Designing a minibinder against an FHA domain-containing protein

A phenylalanine sits in a strand of the target, its ring exposed among small serines and nonpolar neighbors, and it gives this site its character. The target is an FHA domain-containing protein from Bacteroidales; FHA domains are best known for recognizing phosphothreonine. The binder is an 83-residue minibinder. Structures and outcomes alike are computed from modeled interfaces and their scores; nothing here is measured.

Target sequence: MKRVLCPRCDGYVAFDERRCCAGESLFLVCSHCGKSFSLSYEEIIRQPDTTDCGTLVVLENNCCERQEFPFVLGDNVIGRRNKGTDVDIAIESSDADLERRHCIIHVRRNKSGELVYTLRDCSARSGTYLRQERLGKRDQVRLENADVVSIGGTTFIVRFPGCEEE
Starting binder sequence: LDELIEELERLFEERGIDVPEFNKLLEERGWFVEFVINKKTGKVRVYVITPDGNPGVPVKEPKKPEEVVEIVEAYFRELREEQ

Predicted structure:
Amino acid sequence: MKRVLCPRCDGYVAFDERRCCAGESLFLVCSHCGKSFSLSYEEIIRQPDTTDCGTLVVLENNCCERQEFPFVLGDNVIGRRNKGTDVDIAIESSDADLERRHCIIHVRRNKSGELVYTLRDCSARSGTYLRQERLGKRDQVRLENADVVSIGGTTFIVRFPGCEEE
Amino acid sequence: LDELIEELERLFEERGIDVPEFNKLLEERGWFVEFVINKKTGKVRVYVITPDGNPGVPVKEPKKPEEVVEIVEAYFRELREEQ
């Protein structure tokens, strides 16, 4: 089993790579946004190691244990894991102030090949806080390594690839 | 291949099949359906993957895009009737 980002919404689409051979393609439909697309065998075997995009580290608190999630290129929708939740980073927590879709971190490569991370709020009632300041409705804020983000009563750290936590 | 995908999307729309909703109903059971397309012949193989594993045998081998749509329509009807 492998997964790929949807080309429209950057949600994960899971598939079984063993059914597709050279000269074949998979037809996939994203369950998040409904986009139809194909993956060629060549694209399937070139799927990158997702750990190259860094890690979201959820800090332990009274509502959740410490958790780690790899970032992928594109939008990483962050929220509370719930029945029927279809977000990219589904945090296991009993935190009532953490919404099902709370914020998004977008990851892209710039012209120098460096990863650029931008954070935006999903109109969350409890807000999204970066460095203790609440994001505005239209804010898209560039993140730096080891930035601390608060969503409800939950805190996570953004760790860039190849950076060691001290 | 893009032409085949566009044809499938057109046919799904003509039949009123909400494929994303179909996939969500499958996911609730831990199932999903894969469509494997042979680029040379245009033939499609359909697999149903379940929590017990991948059966490794296609459930259908449609020859035309219309047959693919008929397969999806039949499964969608069964899933909706259970709800």

That phenylalanine is the target's Phe27. In the starting design, binder residues Ile5 and Phe12 from helix 1 and Phe35 from strand 1 all pack against it. Strand 1 of the binder also pairs with the target strand through backbone hydrogen bonds at Phe27 and Ser25. To one side lie the target's Met1, Phe15 and Asp16; to the other, Val29, Ser31 and Gly34. Charge comes from the target's Glu24, Arg18 and Arg19. Each candidate below alters the best design so far, the incumbent.

1. The first candidate carries I5Y/E34Q. Ile5, in helix 1, packs on the target's Phe27 and Ser38. Glu34, in strand 1, packs on the target's Phe15 and Asp16, and its side chain hydrogen-bonds to the backbone of Asp16. The pair ranks worse, and the incumbent stays. The model cannot place either new side chain reliably, so contacts don't explain the drop. Tyrosine is bulkier than isoleucine and may fit poorly, but the two changes are not separated.

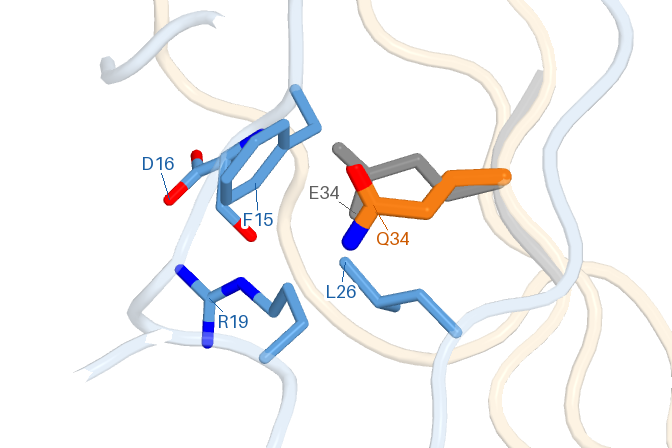
E34Q laid onto the earlier design's pose, with the old side chain gray, the new one orange, and the target's Phe15, Asp16, Arg19 and Leu26 blue. Here and below, any dashes link polar atoms that lie close in one sampled model; a bond that most other predictions lack is treated as absent in the text.

2. Next comes I49L, a single change in strand 2, where Ile49 has no lasting contact with the target. This candidate is predicted to bind better and becomes the incumbent, so Leu49 is carried forward. The leucine only grazes the target's Asp16 and Arg19. Elsewhere, Ile37 now packs on the target's Phe27, and the backbones of Asp52 and Gly53 hydrogen-bond to the target's Arg18 and Arg19. Leucine is as nonpolar as isoleucine but branches differently, so a subtle change of fit is the likeliest reason.

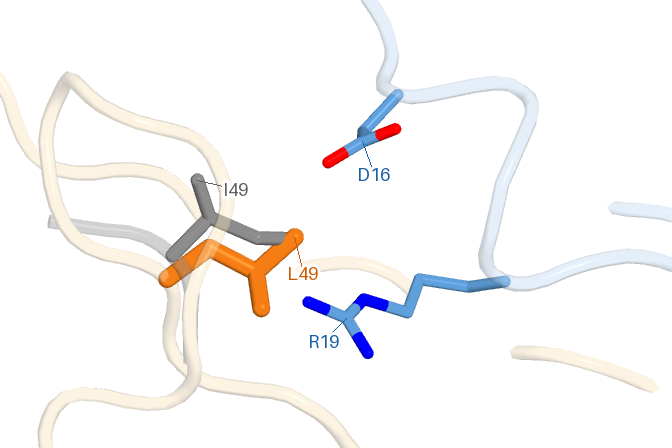
I49L, with the old binder laid onto the new pose, near the target's Asp16 and Arg19.

3. E27K/N54S changes one helix residue and one loop residue. Glu27, in helix 2, hydrogen-bonds to the target's Ser31; Asn54, in a loop, lightly touches the target's Arg18, Arg19, Ser112 and Gly113. By the score the candidate is level with the incumbent, which stays. Lys27 keeps only a light touch on Ser31, and Ser54 only one on Arg19. Small gains by Leu1 and Asn23 accompany small losses by Ile5, Pro20 and Phe32. The old contacts were probably too slight to matter much.

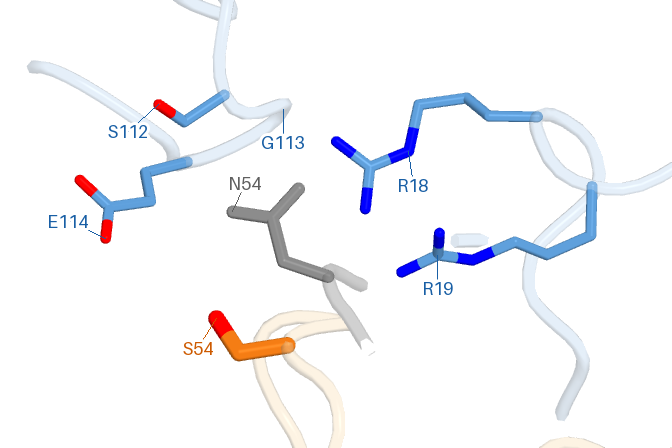
N54S near the target's Arg18, Arg19, Ser112 and Gly113.

4. F32Q/R45K/D52Q touches three places. Phe32, in strand 1, packs on the target's Met1, Phe15 and Asp16. Arg45, in strand 2, hydrogen-bonds through its side chain to the backbone of the target's Arg19 and forms a salt bridge with Glu24. Asp52, in a loop, offers its backbone to Arg18 and packs on Gly113. The candidate is inferior by the score, and the incumbent stays. Gln32 now bonds to the backbone of the target's Ala14 but loses the packing; Lys45 keeps only the salt bridge; Gln52 has no steady contact. Losing an aromatic ring beside Met1 and Phe15 could account for much of this, though three changes share the blame.

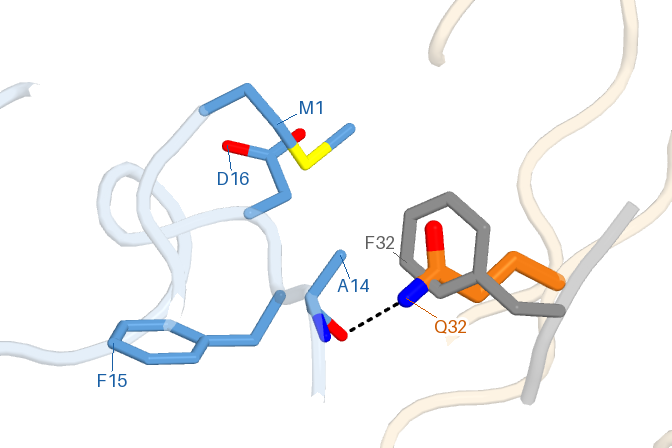
F32Q beside the target's Met1, Ala14, Phe15 and Asp16.

5. I37E/K39Y alters the end of strand 1 and the loop after it. The backbone of Ile37 pairs with that of the target's Ser25, and its side chain packs on Phe27. Lys39 pairs by backbone with the target's Gly23 and packs on Gly23 and Glu24. This candidate is predicted to destabilize the complex severely, so the incumbent stays. Neither new residue can be placed with confidence. A charged glutamate is a poor substitute for isoleucine against Phe27, which may be the main fault, but Tyr39 cannot be cleared.

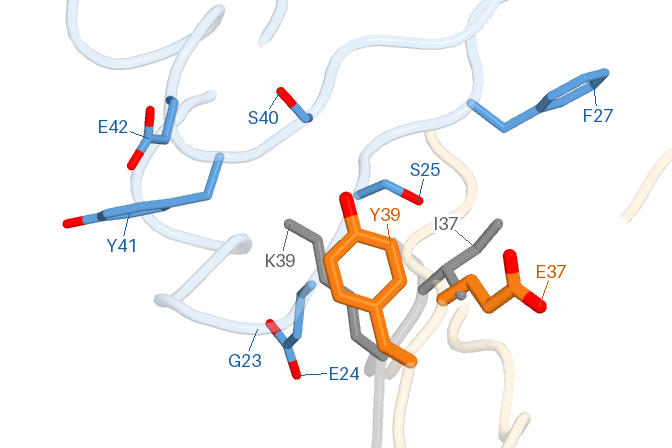
I37E and K39Y, with the target's Gly23, Glu24, Ser25 and Phe27 among the residues drawn.

6. I5V/K39H returns to two positions already described: Ile5 packs on the target's Phe27 and Ser38, while Lys39 pairs by backbone with Gly23 and packs on Gly23 and Glu24. The candidate ranks better and is the new incumbent, carrying Val5 and His39. Val5 packs on the target's Phe27, Ser36 and Phe37. His39 keeps the backbone pairing, and its side chain adds hydrogen bonds to Ser25 and to the backbone of Gly23. Pro20 and Asn23 each lose a contact. Histidine's polar ring probably suits this small, polar patch, though Val5 arrives with it and may deserve part of the credit.

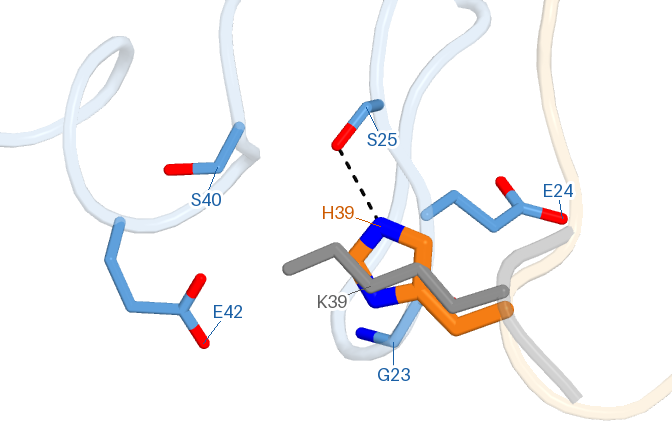
K39H beside the target's Gly23, Glu24, Ser25, Ser40 and Glu42.

7. D52R stands alone. In this incumbent, Asp52 has no steady contact with the target. The candidate is predicted to bind worse, and the incumbent stays. Arg52 finds no steady partner either, and the neighboring Gly53 loses its backbone hydrogen bond to the target's Arg19. Pro20, Asn23 and Glu27 gain contacts, but these evidently don't compensate. A likely reason is that a positive charge without an acidic partner is unwelcome near the target's Arg18 and Arg19.

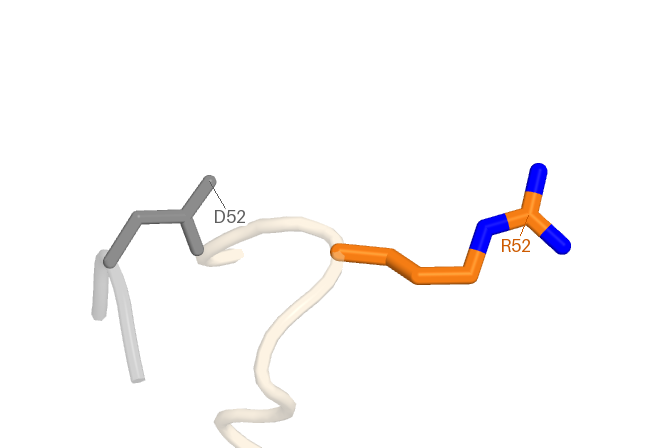
D52R, with the old binder laid onto the new pose; no target residue is close enough to be drawn.

8. E9K/N23A/E27H works on the two helices. Glu9, in helix 1, packs on the target's Ser36 and hydrogen-bonds through its side chain to that residue's backbone. Asn23 and Glu27, both in helix 2, lack steady target contacts. The trio is superior by the score and becomes the incumbent, with all three changes kept. Lys9 packs on the target's Phe27, Ala23 on Val29 and Ser31, and His27 on Ser31. Phe32 gains Ala14 and Phe15, while Leu1, Val5 and Leu8 each give up a contact. Small, nonpolar alanine plausibly suits Val29 better than asparagine does, but the three effects are not separated.

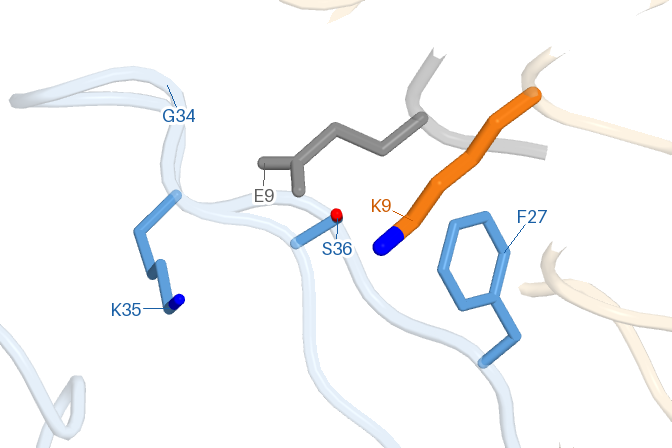
E9K near the target's Phe27, Gly34, Lys35 and Ser36.

9. A23L/F35L swaps in two leucines. Ala23 packs on the target's Val29 and Ser31. Phe35, in strand 1, pairs by backbone with the target's Phe27 and packs its ring on the same residue. The candidate ranks far worse, leaving the incumbent in place. Oddly, both leucines keep the contacts of the residues they replace. His27 loses Ser31, and Phe32 loses Ala14 and Phe15, yet the contacts don't fully explain so large a fall. The missing aromatic ring against Phe27 is one plausible cause; the larger side chain at position 23 is another suspect.

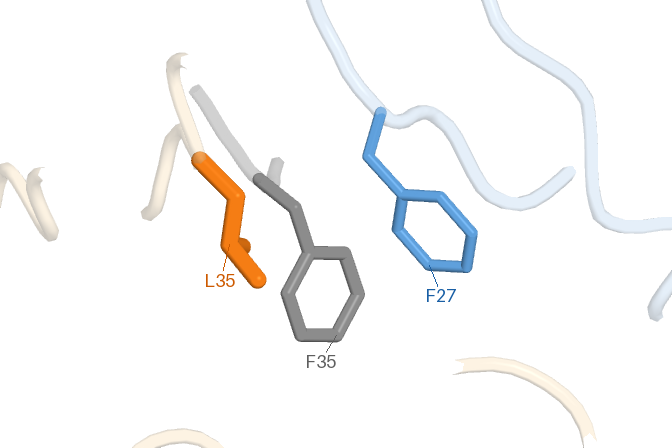
F35L against the target's Phe27.

10. E34D/N38E makes two changes in strand 1. Glu34 packs on the target's Asp16 and hydrogen-bonds through its side chain to that residue's backbone. Asn38 hydrogen-bonds to the target's Glu24 and packs on it. The result is predicted to be a much weaker complex, and the incumbent stays. Neither new side chain has a dependable position in the model. Glu38 would place one negative charge near another at Glu24, so repulsion is a reasonable guess, but the shorter Asp34 could also be at fault.

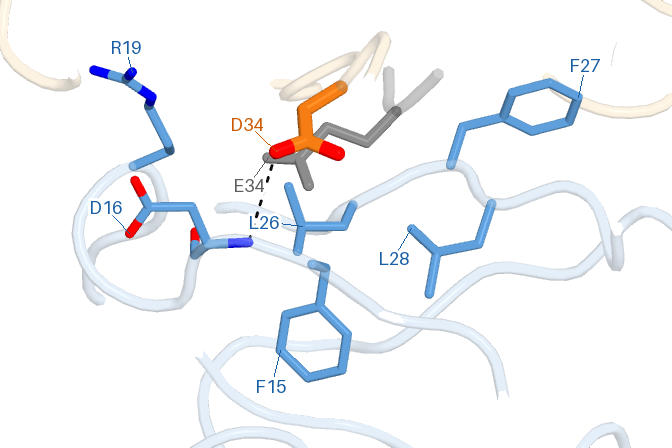
E34D, with the target's Phe15, Asp16, Arg19 and Leu26 among the residues drawn.

11. I37V is a single change in strand 1. In this incumbent, Ile37 pairs by backbone with the target's Ser25. The candidate scores about the same, and the incumbent stays. Val37 makes the identical backbone pairing. Valine is nonpolar and shaped much like isoleucine, which probably explains why so little changes.

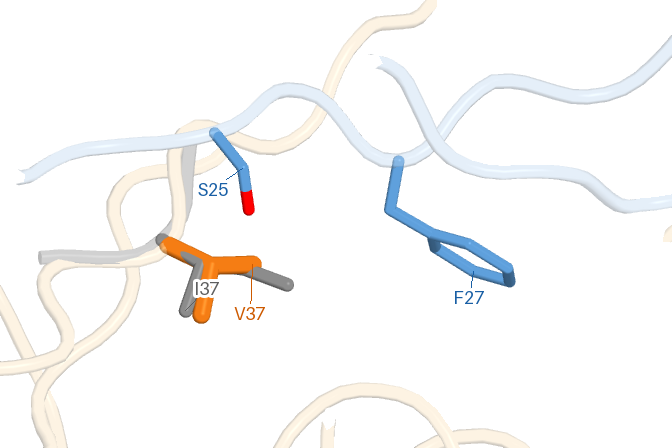
I37V beside the target's Ser25 and Phe27.

12. E34S/I37M revisits two strand 1 positions. Glu34 holds the target's Asp16 by packing and by a side-chain hydrogen bond to its backbone; Ile37 pairs by backbone with Ser25. The candidate is predicted to destabilize the complex badly, and the incumbent is retained. The model offers no trustworthy placement for Ser34 or Met37. Serine is much shorter than glutamate and may fail to reach Asp16, but nothing here divides the loss between the two changes.

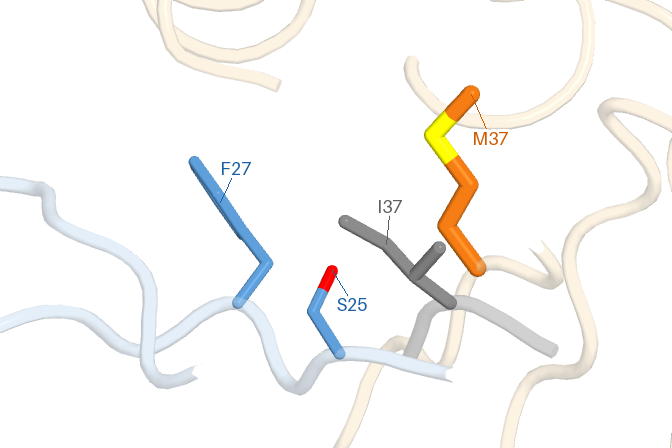
I37M beside the target's Ser25 and Phe27.

13. F35N/D52L pairs a strand change with a loop change. Phe35 pairs by backbone with the target's Phe27 and packs on it, and the backbone of Asp52 hydrogen-bonds to Arg18. By the score this candidate is far inferior, so the incumbent stays. Both new residues lack a reliable position. Asparagine is small and polar, a weak replacement for an aromatic ring packed on Phe27, which may be the larger problem; Leu52 remains a possible contributor.

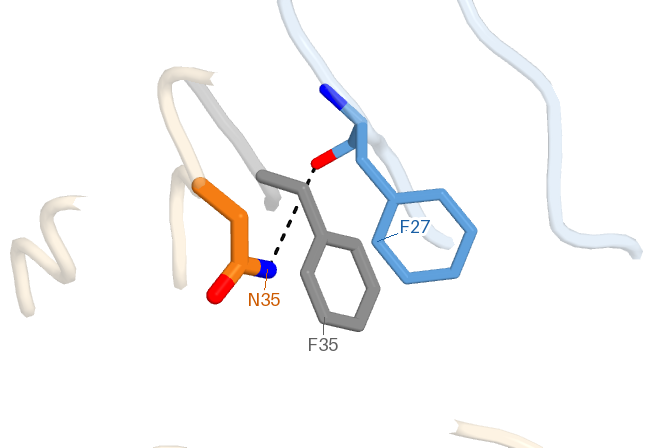
F35N against the target's Phe27.

14. L1R/K24N/F32Y spreads over three regions. Leu1, at the start of the chain, and Lys24, in helix 2, lightly touch the target's Ser25 and Ser31, respectively. Phe32 packs on the target's Met1, Ala14 and Phe15. The candidate ranks worse, and the incumbent holds. Arg1 has no steady contact, Asn24 still grazes Ser31, and Tyr32 keeps Met1 and Phe15 but loses Ala14. Tyrosine's added hydroxyl may be less welcome among these nonpolar residues, though the other two changes could contribute.

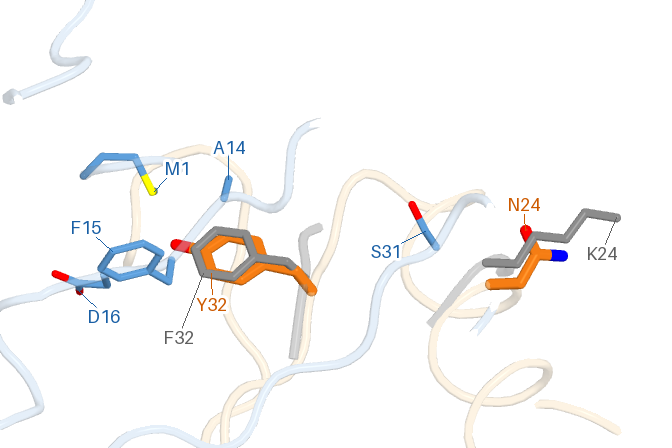
F32Y and K24N, with the target's Met1, Ala14, Phe15, Asp16 and Ser31.

15. F35A/G53A trims one side chain and extends another. Phe35 pairs with and packs on the target's Phe27; the backbone of Gly53 hydrogen-bonds to Arg19. The complex is predicted to be far less stable, and the incumbent stays. Ala35 keeps the backbone pairing but not the packing, and Ala53 has no steady contact. Leu8 moves onto Phe27, while Lys9 comes near the target's like-charged Lys35. The lost ring on Phe27 is a likely contributor, alongside the lost loop contact.

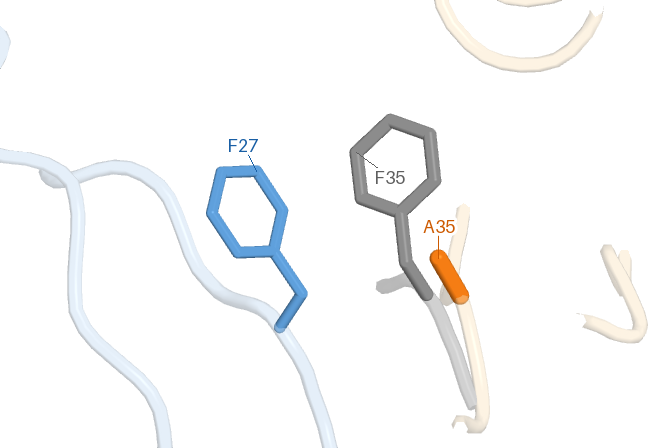
F35A against the target's Phe27.

16. V19L/E34Q combines a helix 2 change with one in strand 1. Val19 packs on the target's Val29. Glu34 packs on Asp16 and hydrogen-bonds through its side chain to the backbone there. The candidate is predicted to bind better and is the new incumbent, carrying Leu19 and Gln34. Leu19 covers both Phe27 and Val29. Gln34 keeps its hold on Asp16 and also packs on Leu26, while Val36 lets go of Arg19. Leucine's extra length over a nonpolar surface probably helps; the share owed to Gln34 is open, since E34Q ranked worse in the company of I5Y.

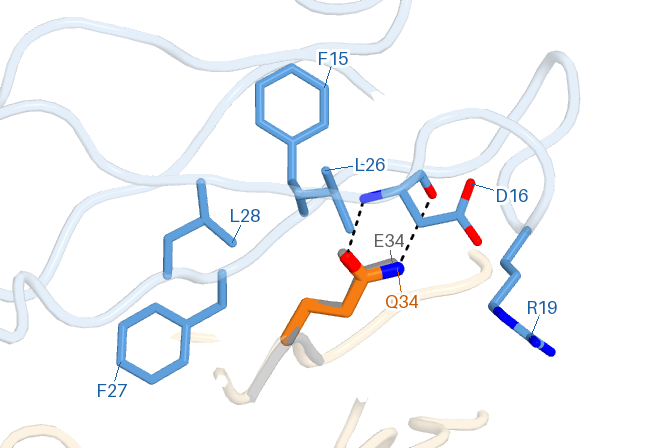
E34Q, with the target's Phe15, Asp16, Arg19 and Leu26 among the residues drawn.

17. I37V/E73A repeats one change and adds another far from the site. Ile37 pairs by backbone with the target's Ser25; Glu73, in helix 3, has no steady target contact. The score hardly moves, and the incumbent stays. Val37 preserves the pairing, and Ala73 touches nothing on the target. Glu73 likely matters little to binding because it lies away from the interface.

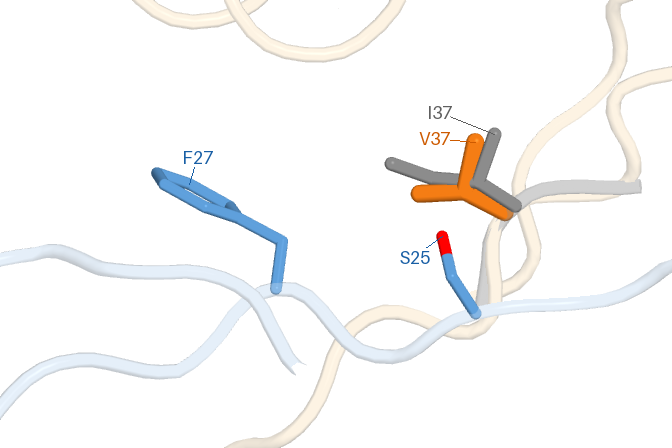
I37V beside the target's Ser25 and Phe27.

18. D52R/N54R places two arginines in the same loop. The backbone of Asp52 hydrogen-bonds to the target's Arg18, and Asn54 lightly touches Arg19. The candidate ranks about level, and the incumbent stays. The new contacts are extensive: Arg52 packs on the target's Pro70, Val72, Asp88 and Ile89 and hydrogen-bonds through its side chain to the backbones of Pro70 and Asp88, while Arg54 forms a salt bridge with Asp86. The cost of holding two long, flexible side chains still may offset these gains.

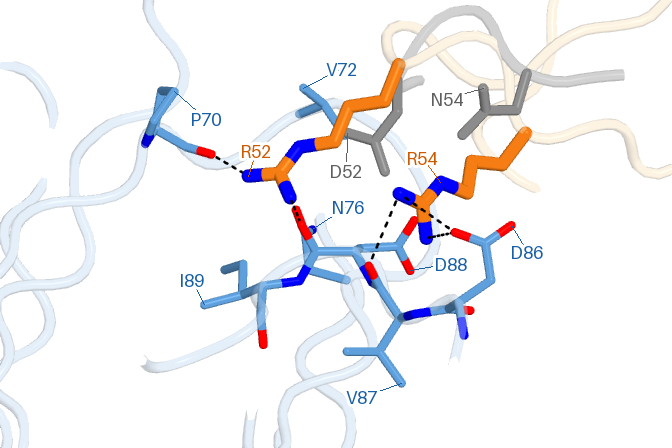
D52R and N54R, with the old binder laid onto the new pose, near the target's Pro70, Val72, Asp86, Asp88 and Ile89.

The overall best is therefore the candidate from paragraph 16. It differs from the start by I5V/E9K/V19L/N23A/E27H/E34Q/K39H/I49L and is predicted to bind far better.

Final binder sequence: LDELVEELKRLFEERGIDLPEFAKLLHERGWFVQFVINHKTGKVRVYVLTPDGNPGVPVKEPKKPEEVVEIVEAYFRELREEQ

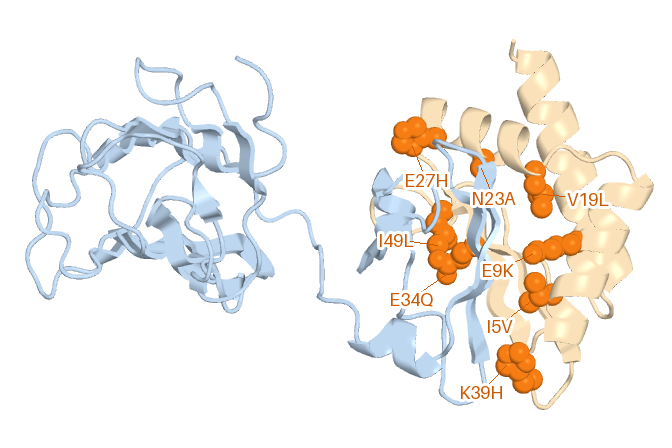
The whole final complex, target pale blue and binder pale orange, with the side chains that differ from the start as orange spheres.

What this target wants from a binder, as far as the predictions go, is a nonpolar face over Phe27 framed by well-placed polar groups. Position 35 favors phenylalanine: leucine, asparagine and alanine all rank far worse, though each came with another change. Position 37 accepts isoleucine or valine equally; glutamate and methionine fare far worse, again in company. Position 32 favors phenylalanine against Met1 and Phe15, with glutamine and tyrosine both appearing in weaker combinations.

At position 34, the predictions favor a side chain long enough to reach Asp16's backbone, glutamine or glutamate, over aspartate or serine, though neither short one was tried alone. Histidine at 39 suits Gly23 and Ser25, and arginine at 45 serves Arg19's backbone and Glu24. In the helices, the best design uses Val5, Lys9, Leu19, Ala23 and His27, but none of these was tested alone. Leu49 was, and it is predicted to help.

The predictions advise against shrinking the ring at 35, putting a charge at 37, or, more tentatively, adding an acid near Glu24. The loop at 52 to 54 calls for caution: arginine at 52 alone ranks worse, and paired with a second at 54 it only draws level. Extra contacts, then, are no guarantee of a better predicted binder.